Substitutions in a minibinder against an Azospira protein

The starting design is a 67-residue minibinder that lays a strand and a helix against its target, the large polyvalent protein associated domain-containing protein of an Azospira species.

Target sequence: MTAVSAESQFYEYANQLAGSASSVHHRWSEDRLTISFRKINDEGFDIEVSYDPISKELEIQTDRGCHDHFHAEKFESFPAALACVFGLVRDLLSRNMRIEETQANGKPRKWELQANINGKWVTESTTGLFIWNVFGSKSMAKYSNDALPPRERCHDA

Starting binder sequence: DLRIFFFYHRRGGEITFYILIQIGNIFILIRIHRGKIKISVASEDDDDMDSDLRYLIRQYKRYEESQ

Computed backbone of the complex, before any changes:
Amino acid sequence: MTAVSAESQFYEYANQLAGSASSVHHRWSEDRLTISFRKINDEGFDIEVSYDPISKELEIQTDRGCHDHFHAEKFESFPAALACVFGLVRDLLSRNMRIEETQANGKPRKWELQANINGKWVTESTTGLFIWNVFGSKSMAKYSNDALPPRERCHDA
Amino acid sequence: DLRIFFFYHRRGGEITFYILIQIGNIFILIRIHRGKIKISVASEDDDDMDSDLRYLIRQYKRYEESQ
Repeated sequence: MTAVSAESQFYEYANQLAGSASSVHHRWSEDRLTISFRKINDEGFDIEVSYDPISKELEIQTDRGCHDHFHAEKFESFPAALACVFGLVRDLLSRNMRIEETQANGKPRKWELQANINGKWVTESTTGLFIWNVFGSKSMAKYSNDALPPRERCHDA
Repeated sequence: DLRIFFFYHRRGGEITFYILIQIGNIFILIRIHRGKIKISVASEDDDDMDSDLRYLIRQYKRYEESQ
């Protein structure tokens, strides 16, 4: 049995997603360890997915503050880790997920990654700056990529 | 020329605190998670920068541009 490199598996899974997302412009880094997906309009957000073969980490970053790590060794297999990460990317390319940005006096302070579960938006992670003075004017902006149909989720619990 | 920025990340009931310190072209990241402290140091041009540090420098630069 020939060992398939983790880099080759990352490339394969990323291209499968990119191929199914033909409406979304994507770009590969020269080393083929980073793929980016461009927002379709100003109401969306960019997504960057990378694999670091030294640390064995898969990473998702956005241009709207949200960011996550996935340690490959915590999964049953590397393909299981890839399926999880690119499944999340697929959801981020759909109306099923959004980023809610909180601004104070016109400056972004907090980003909440949210999933739509049974018609309600549930925050799954938050990234933010510490706010020393929170009494300033607040506003919120919502960003979503509506490029792929949402995956089916269990809605009838 | 010293700058200090504070960030947090919260997921699944867990919270991670970050202190980003800039001294000239050198960045120091203090990551505090579950009472454990991890320190990362890099210059702005380092290729082997810790992924959290790289991410936070990017967020810091976006914040600076908004001023």

The binder's first strand pairs with the target backbone at Thr126, Gly128 and Phe130, and binder Arg11 adds a salt bridge to target Asp68. The helix crosses target Gln61, Gly65, His67 and His69 and reaches Lys107. Nothing here is measured: the structures and outcomes alike are computed predictions. Each mutant is built on and compared with the incumbent, the best design so far.

1. Tyr8→Asp with Arg11→Asn, both in the first strand, is predicted to be damaging. Tyr8 lies against target Thr126, Gly128 and Leu129, while Arg11 pairs with target Asp68. The mutant cannot be placed reliably, so its contacts are unknown. Losing either the aromatic packing or the positive charge could be responsible, and the starting design stays.

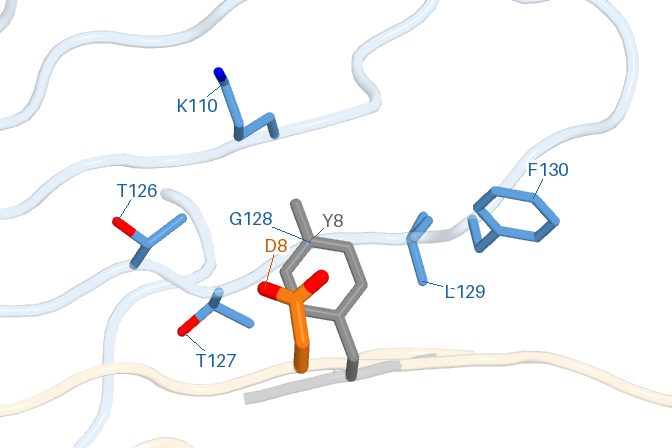
Tyr8→Asp beside target Thr126, Gly128 and Leu129, with the old side chain gray, the new one orange and target residues blue. Dashes in these pictures mark polar contacts in a single prediction; the text follows the consensus of the predictions, so the two can differ.

2. Arg10→His in the strand and Ser51→Asn in the helix leave computed binding about level. Position 10 keeps its main-chain hydrogen bond to target Thr126, which needs no particular side chain. Ser51 only grazes the target, whereas Asn51 bonds through its backbone to target Gln61, to no evident benefit. Neither substitution is kept.

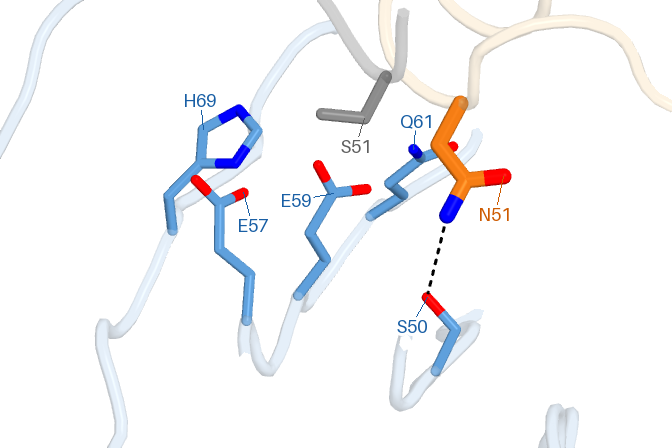
Ser51→Asn near target Glu59, Gln61 and His69.

3. The mutant carrying His9→Met and Arg62→Ser ranks worse and is dropped. In the incumbent, His9 on the strand hydrogen-bonds to target Thr127, and Arg62 on the helix to the backbone of target Asp63. No dependable arrangement emerges for the mutant. Methionine lacks histidine's polar ring and serine lacks arginine's reach, so either bond may be the missing piece.

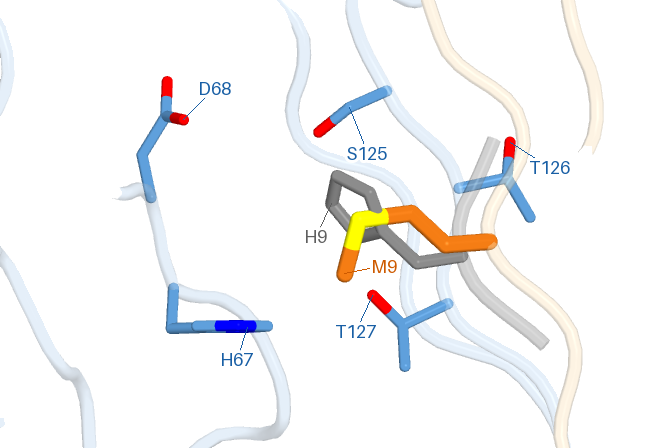
His9→Met near target His67, Asp68 and Thr127.

4. Leu56→Tyr, in the helix, is predicted to be advantageous. The leucine has no consistent contact with the target, but tyrosine packs against target His67 and Thr127 and hydrogen-bonds to His67. The longer, hydroxyl-tipped side chain appears to span a gap that leucine cannot, and it suits neighbors that offer both packing surface and polar groups. This mutant becomes the incumbent.

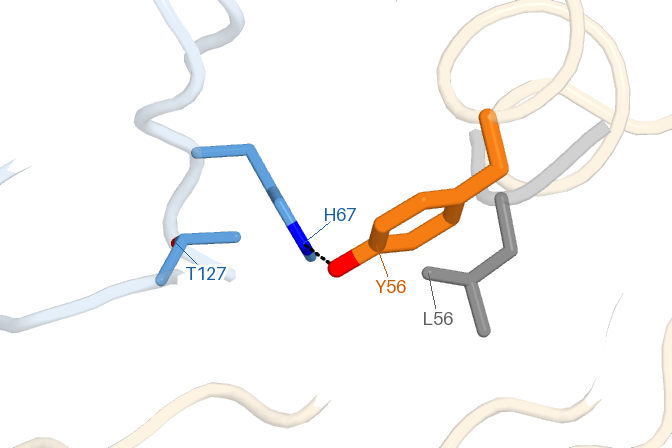
Leu56→Tyr with target His67 and Thr127.

5. Gln59→Asn in the helix, with Ser66→Ala in the terminal loop, is predicted to be tolerated but no better. Shortening residue 59 removes its glancing contacts around target Gly65 and Trp111. Ala66 keeps serine's contact with target Lys107 and adds Pro108. Elsewhere, binder Phe6 shifts its packing from target Phe130 to Ile131, and binder Tyr63 from target Lys107 to Trp111. These exchanges may cancel, and the incumbent stands.

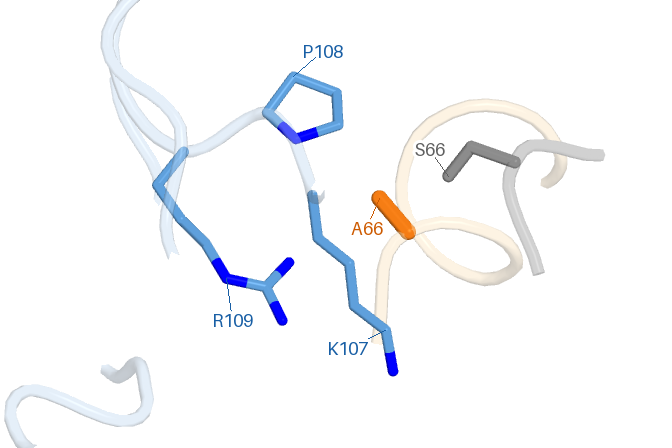
Ser66→Ala near target Lys107 and Pro108, with the old binder laid onto the new pose.

6. With Arg10→Asn and Arg11→Tyr in the first strand, computed binding goes down. The incumbent uses the backbone of residue 10 to hold target Thr126, and Arg11 to engage target Asp68 and Ser125, while the mutant's placement is uncertain. The salt bridge to Asp68, which tyrosine cannot form, is a reasonable suspect here as in mutant 1, though neither isolates it. Both substitutions are discarded.

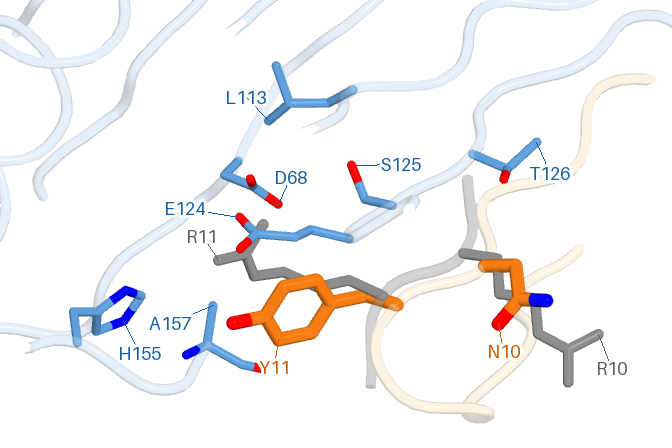
Arg10→Asn and Arg11→Tyr near target Asp68, Ser125 and Thr126.

7. Tyr8→Met on its own gives a predicted loss. In the incumbent, this strand residue covers target Thr126, Gly128 and Phe130, and with methionine there is no trustworthy model of the complex. Glycine leaves the target backbone exposed, and a flat ring probably covers that surface better than a flexible chain, even a hydrophobic one. Tyr8 stays.

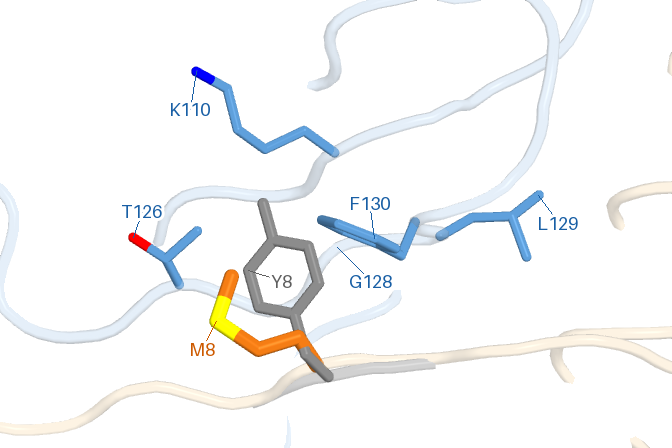
Tyr8→Met beside target Thr126, Gly128 and Phe130.

8. Tyr55→Arg, in the helix, ranks about the same and is not adopted. Tyrosine rests on target Gln61, Gly65, Cys66 and His67, bonding to the backbone of Gly65 and Cys66. Arginine stays against His67, hydrogen-bonds to it and forms a salt bridge with target Glu59. Binder Gln59 now engages target Gly65, but binder Ser51 and Asp52 lose their hydrogen bonds, so the trade seems even.

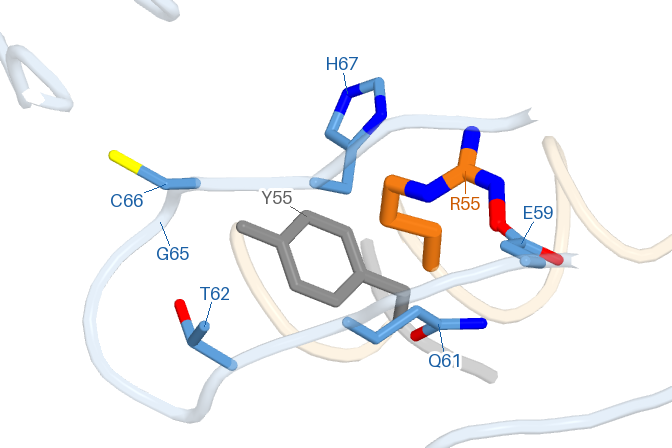
Tyr55→Arg among target Glu59, Gln61, Gly65 and His67.

9. Arg10→Ile together with Gln59→Leu brings a predicted gain. On the strand, Ile10 retains the backbone bond to target Thr126. On the helix, Leu59 packs against target Trp111, which glutamine only brushes, and the backbone of binder Tyr63 gains a bond to target Lys107. A nonpolar side chain against the indole is a plausible cause, although isoleucine's preference for strands may also help. Both are carried forward.

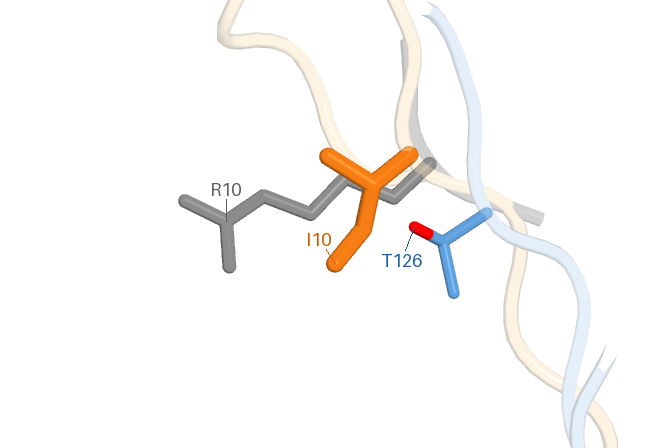
Arg10→Ile beside target Thr126.

10. Leu59→Phe ranks worse than the new incumbent. The ring keeps leucine's contact with target Trp111 and adds Gly65, but binder Tyr55 stops packing on that glycine. The backbone bonds from binder Ser51 to target Gln61 and from binder Tyr63 to target Lys107 also disappear. Phenylalanine may be bulky enough to unsettle the helix, and leucine is retained.

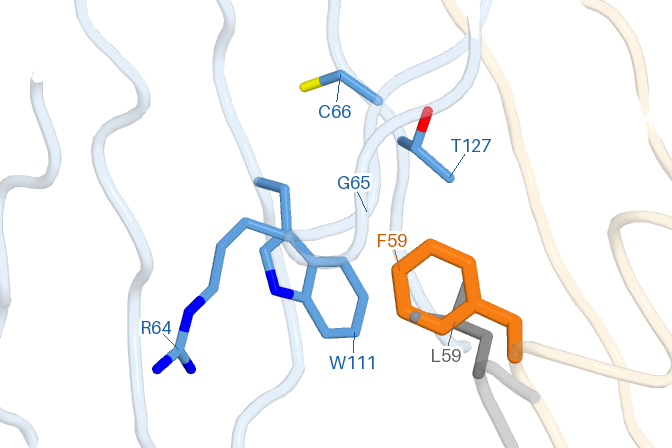
Leu59→Phe near target Gly65 and Trp111.

11. Combining Phe6→Glu in the strand with Asp52→Trp in the helix is predicted to be damaging. Glu6 preserves the backbone pairing and packing with target Phe130 but loses Trp132. Trp52 exchanges a hydrogen bond to target His69 for packing on His67 and His69. Binder Tyr56 gains a bond to target His67, while binder Tyr63 loses its bond to target Lys107. A charge beside aromatic residues could be the cost, as could the bulk at 52, and neither is kept.

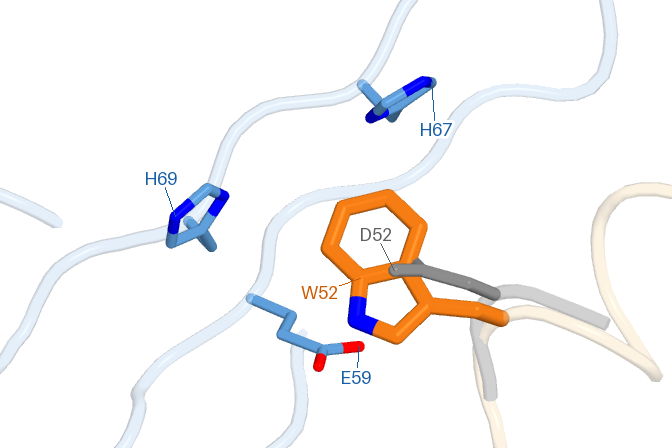
Asp52→Trp near target Glu59, His67 and His69.

12. Phe5→Met plus Tyr56→Gln produces a predicted loss, leaving the incumbent in place. Strand position 5 hardly reaches target Leu129 with either side chain. Gln56 only skims target His67, where tyrosine packs, and binder His9, Ser51 and Tyr63 lose hydrogen bonds, although binder Arg58 and Ser66 gain contacts. Given mutant 4, the missing ring at 56 is the likelier cause.

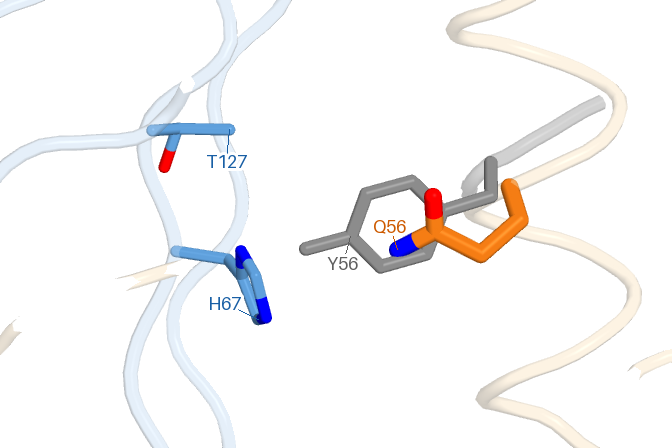
Tyr56→Gln with target His67 and Thr127.

13. When Gly12→Arg accompanies Leu59→Gln, computed binding goes down. Loop residue 12 remains at the fringe of target Glu124, while glutamine at 59 gives up the packing on target Trp111 for marginal contacts. This fits a useful role for leucine, though replacing a loop glycine could carry its own conformational cost. The mutant is set aside.

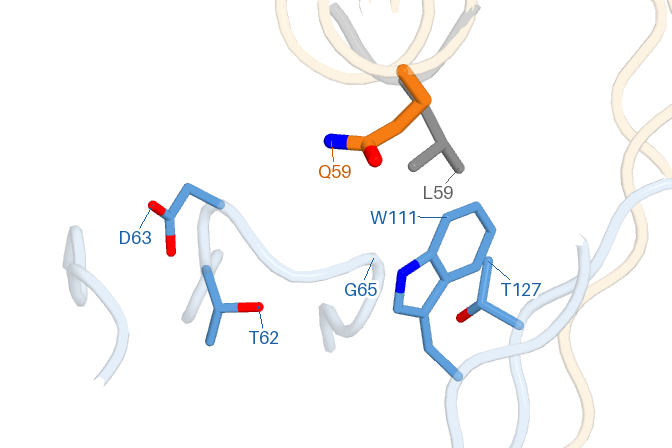
Leu59→Gln near target Thr62, Asp63, Gly65 and Trp111.

14. Arg34→Gln, in a binder loop, is predicted to be neutral. Neither side chain makes a persistent contact with the target. Binder Tyr55 picks up packing on target Cys66 without apparent effect, and the incumbent is unchanged.

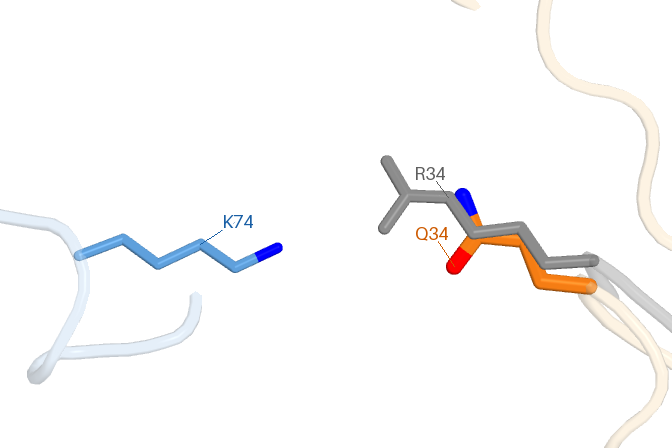
Arg34→Gln with target Lys74.

15. Tyr55→Phe with Ser66→Ala yields a large predicted gain. Phe55 gives up tyrosine's hydrogen bonds to the target backbone, yet packs across target Gln61, Gly65, Cys66 and His67. Ala66 stays against target Lys107 and adds a backbone bond to it. Binder Tyr56 also bonds to target His67 and packs on Thr127, and binder Leu59 reaches target Gly65. Removing the hydroxyl may let the helix seat more closely. Ala66 brings no net gain in mutant 5, but in a different setting, so the credit cannot be divided. Both enter the incumbent.

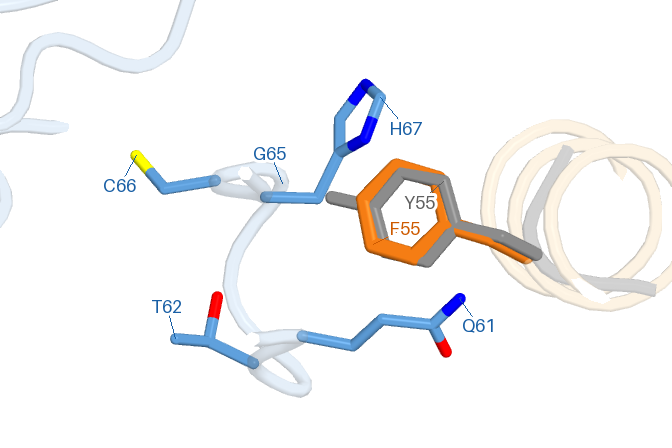
Tyr55→Phe among target Gln61, Gly65, Cys66 and His67.

16. Tyr8→Asn with Leu59→Ser ranks far worse and is rejected. Asn8 maintains the strand pairing and touches target Phe130, but replaces ring packing on target Gly128 with a further hydrogen bond. Ser59 loses leucine's contacts with target Gly65 and Trp111. Removing packing from strand and helix at once probably accounts for the size of the drop.

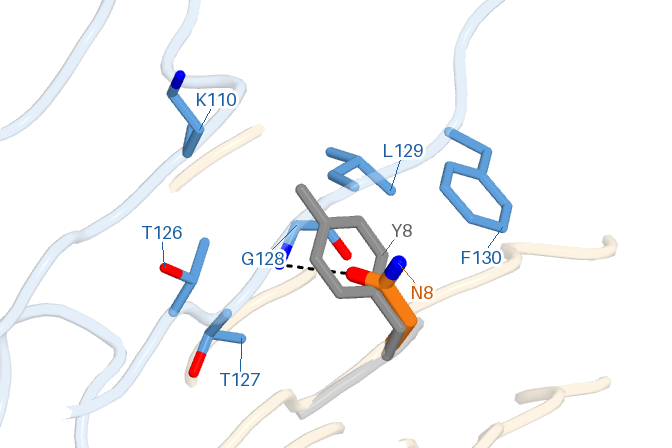
Tyr8→Asn beside target Gly128 and Phe130.

17. His33→Phe and Asp52→Glu are predicted to be tolerated, without improvement. Position 33, in the third strand, has no lasting target contact either way. On the helix, Asp52 hydrogen-bonds to target His69 but sits near the like charge of target Glu59, whereas Glu52 makes only slight contacts. Losing a bond and easing a repulsion may balance, and neither substitution is kept.

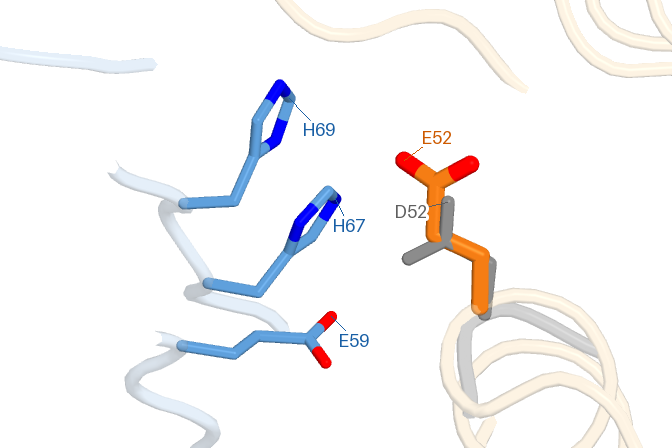
Asp52→Glu near target Glu59, His67 and His69.

The best design overall is mutant 15, which carries Arg10→Ile, Tyr55→Phe, Leu56→Tyr, Gln59→Leu and Ser66→Ala. It ranks far better than the start, and its interface is predicted with confidence.

Final binder sequence: DLRIFFFYHIRGGEITFYILIQIGNIFILIRIHRGKIKISVASEDDDDMDSDLRFYIRLYKRYEEAQ

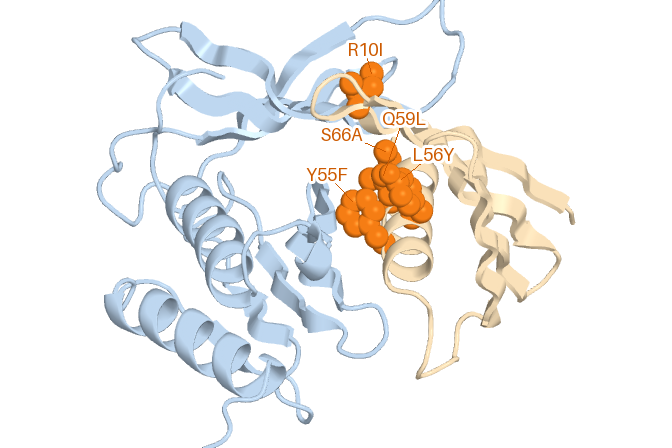
The whole final complex, with the target pale blue, the binder pale orange and side chains that differ from the start as orange spheres.

Against this target, the predictions favor a strand paired through binder positions 6, 8 and 10 with target Phe130, Gly128 and Thr126. Tyrosine is preferred at 8, apparently for its ring, while position 10 accepts varied side chains, isoleucine among them. Binder Phe6, His9, Arg11 and, on the helix, Arg62 look worth preserving, although that evidence comes from paired substitutions.

Along the helix, the predictions favor well-fitted packing: phenylalanine at 55 over target Gly65 to His67, tyrosine at 56 against target His67 and Thr127, and leucine at 59 on target Trp111, with alanine at loop position 66 beside target Lys107. They disfavor removing the ring at 8 or 56 and enlarging 59 to phenylalanine, and probably also making 59 polar. An added hydrogen bond or salt bridge brings no assured predicted gain when it displaces existing contacts.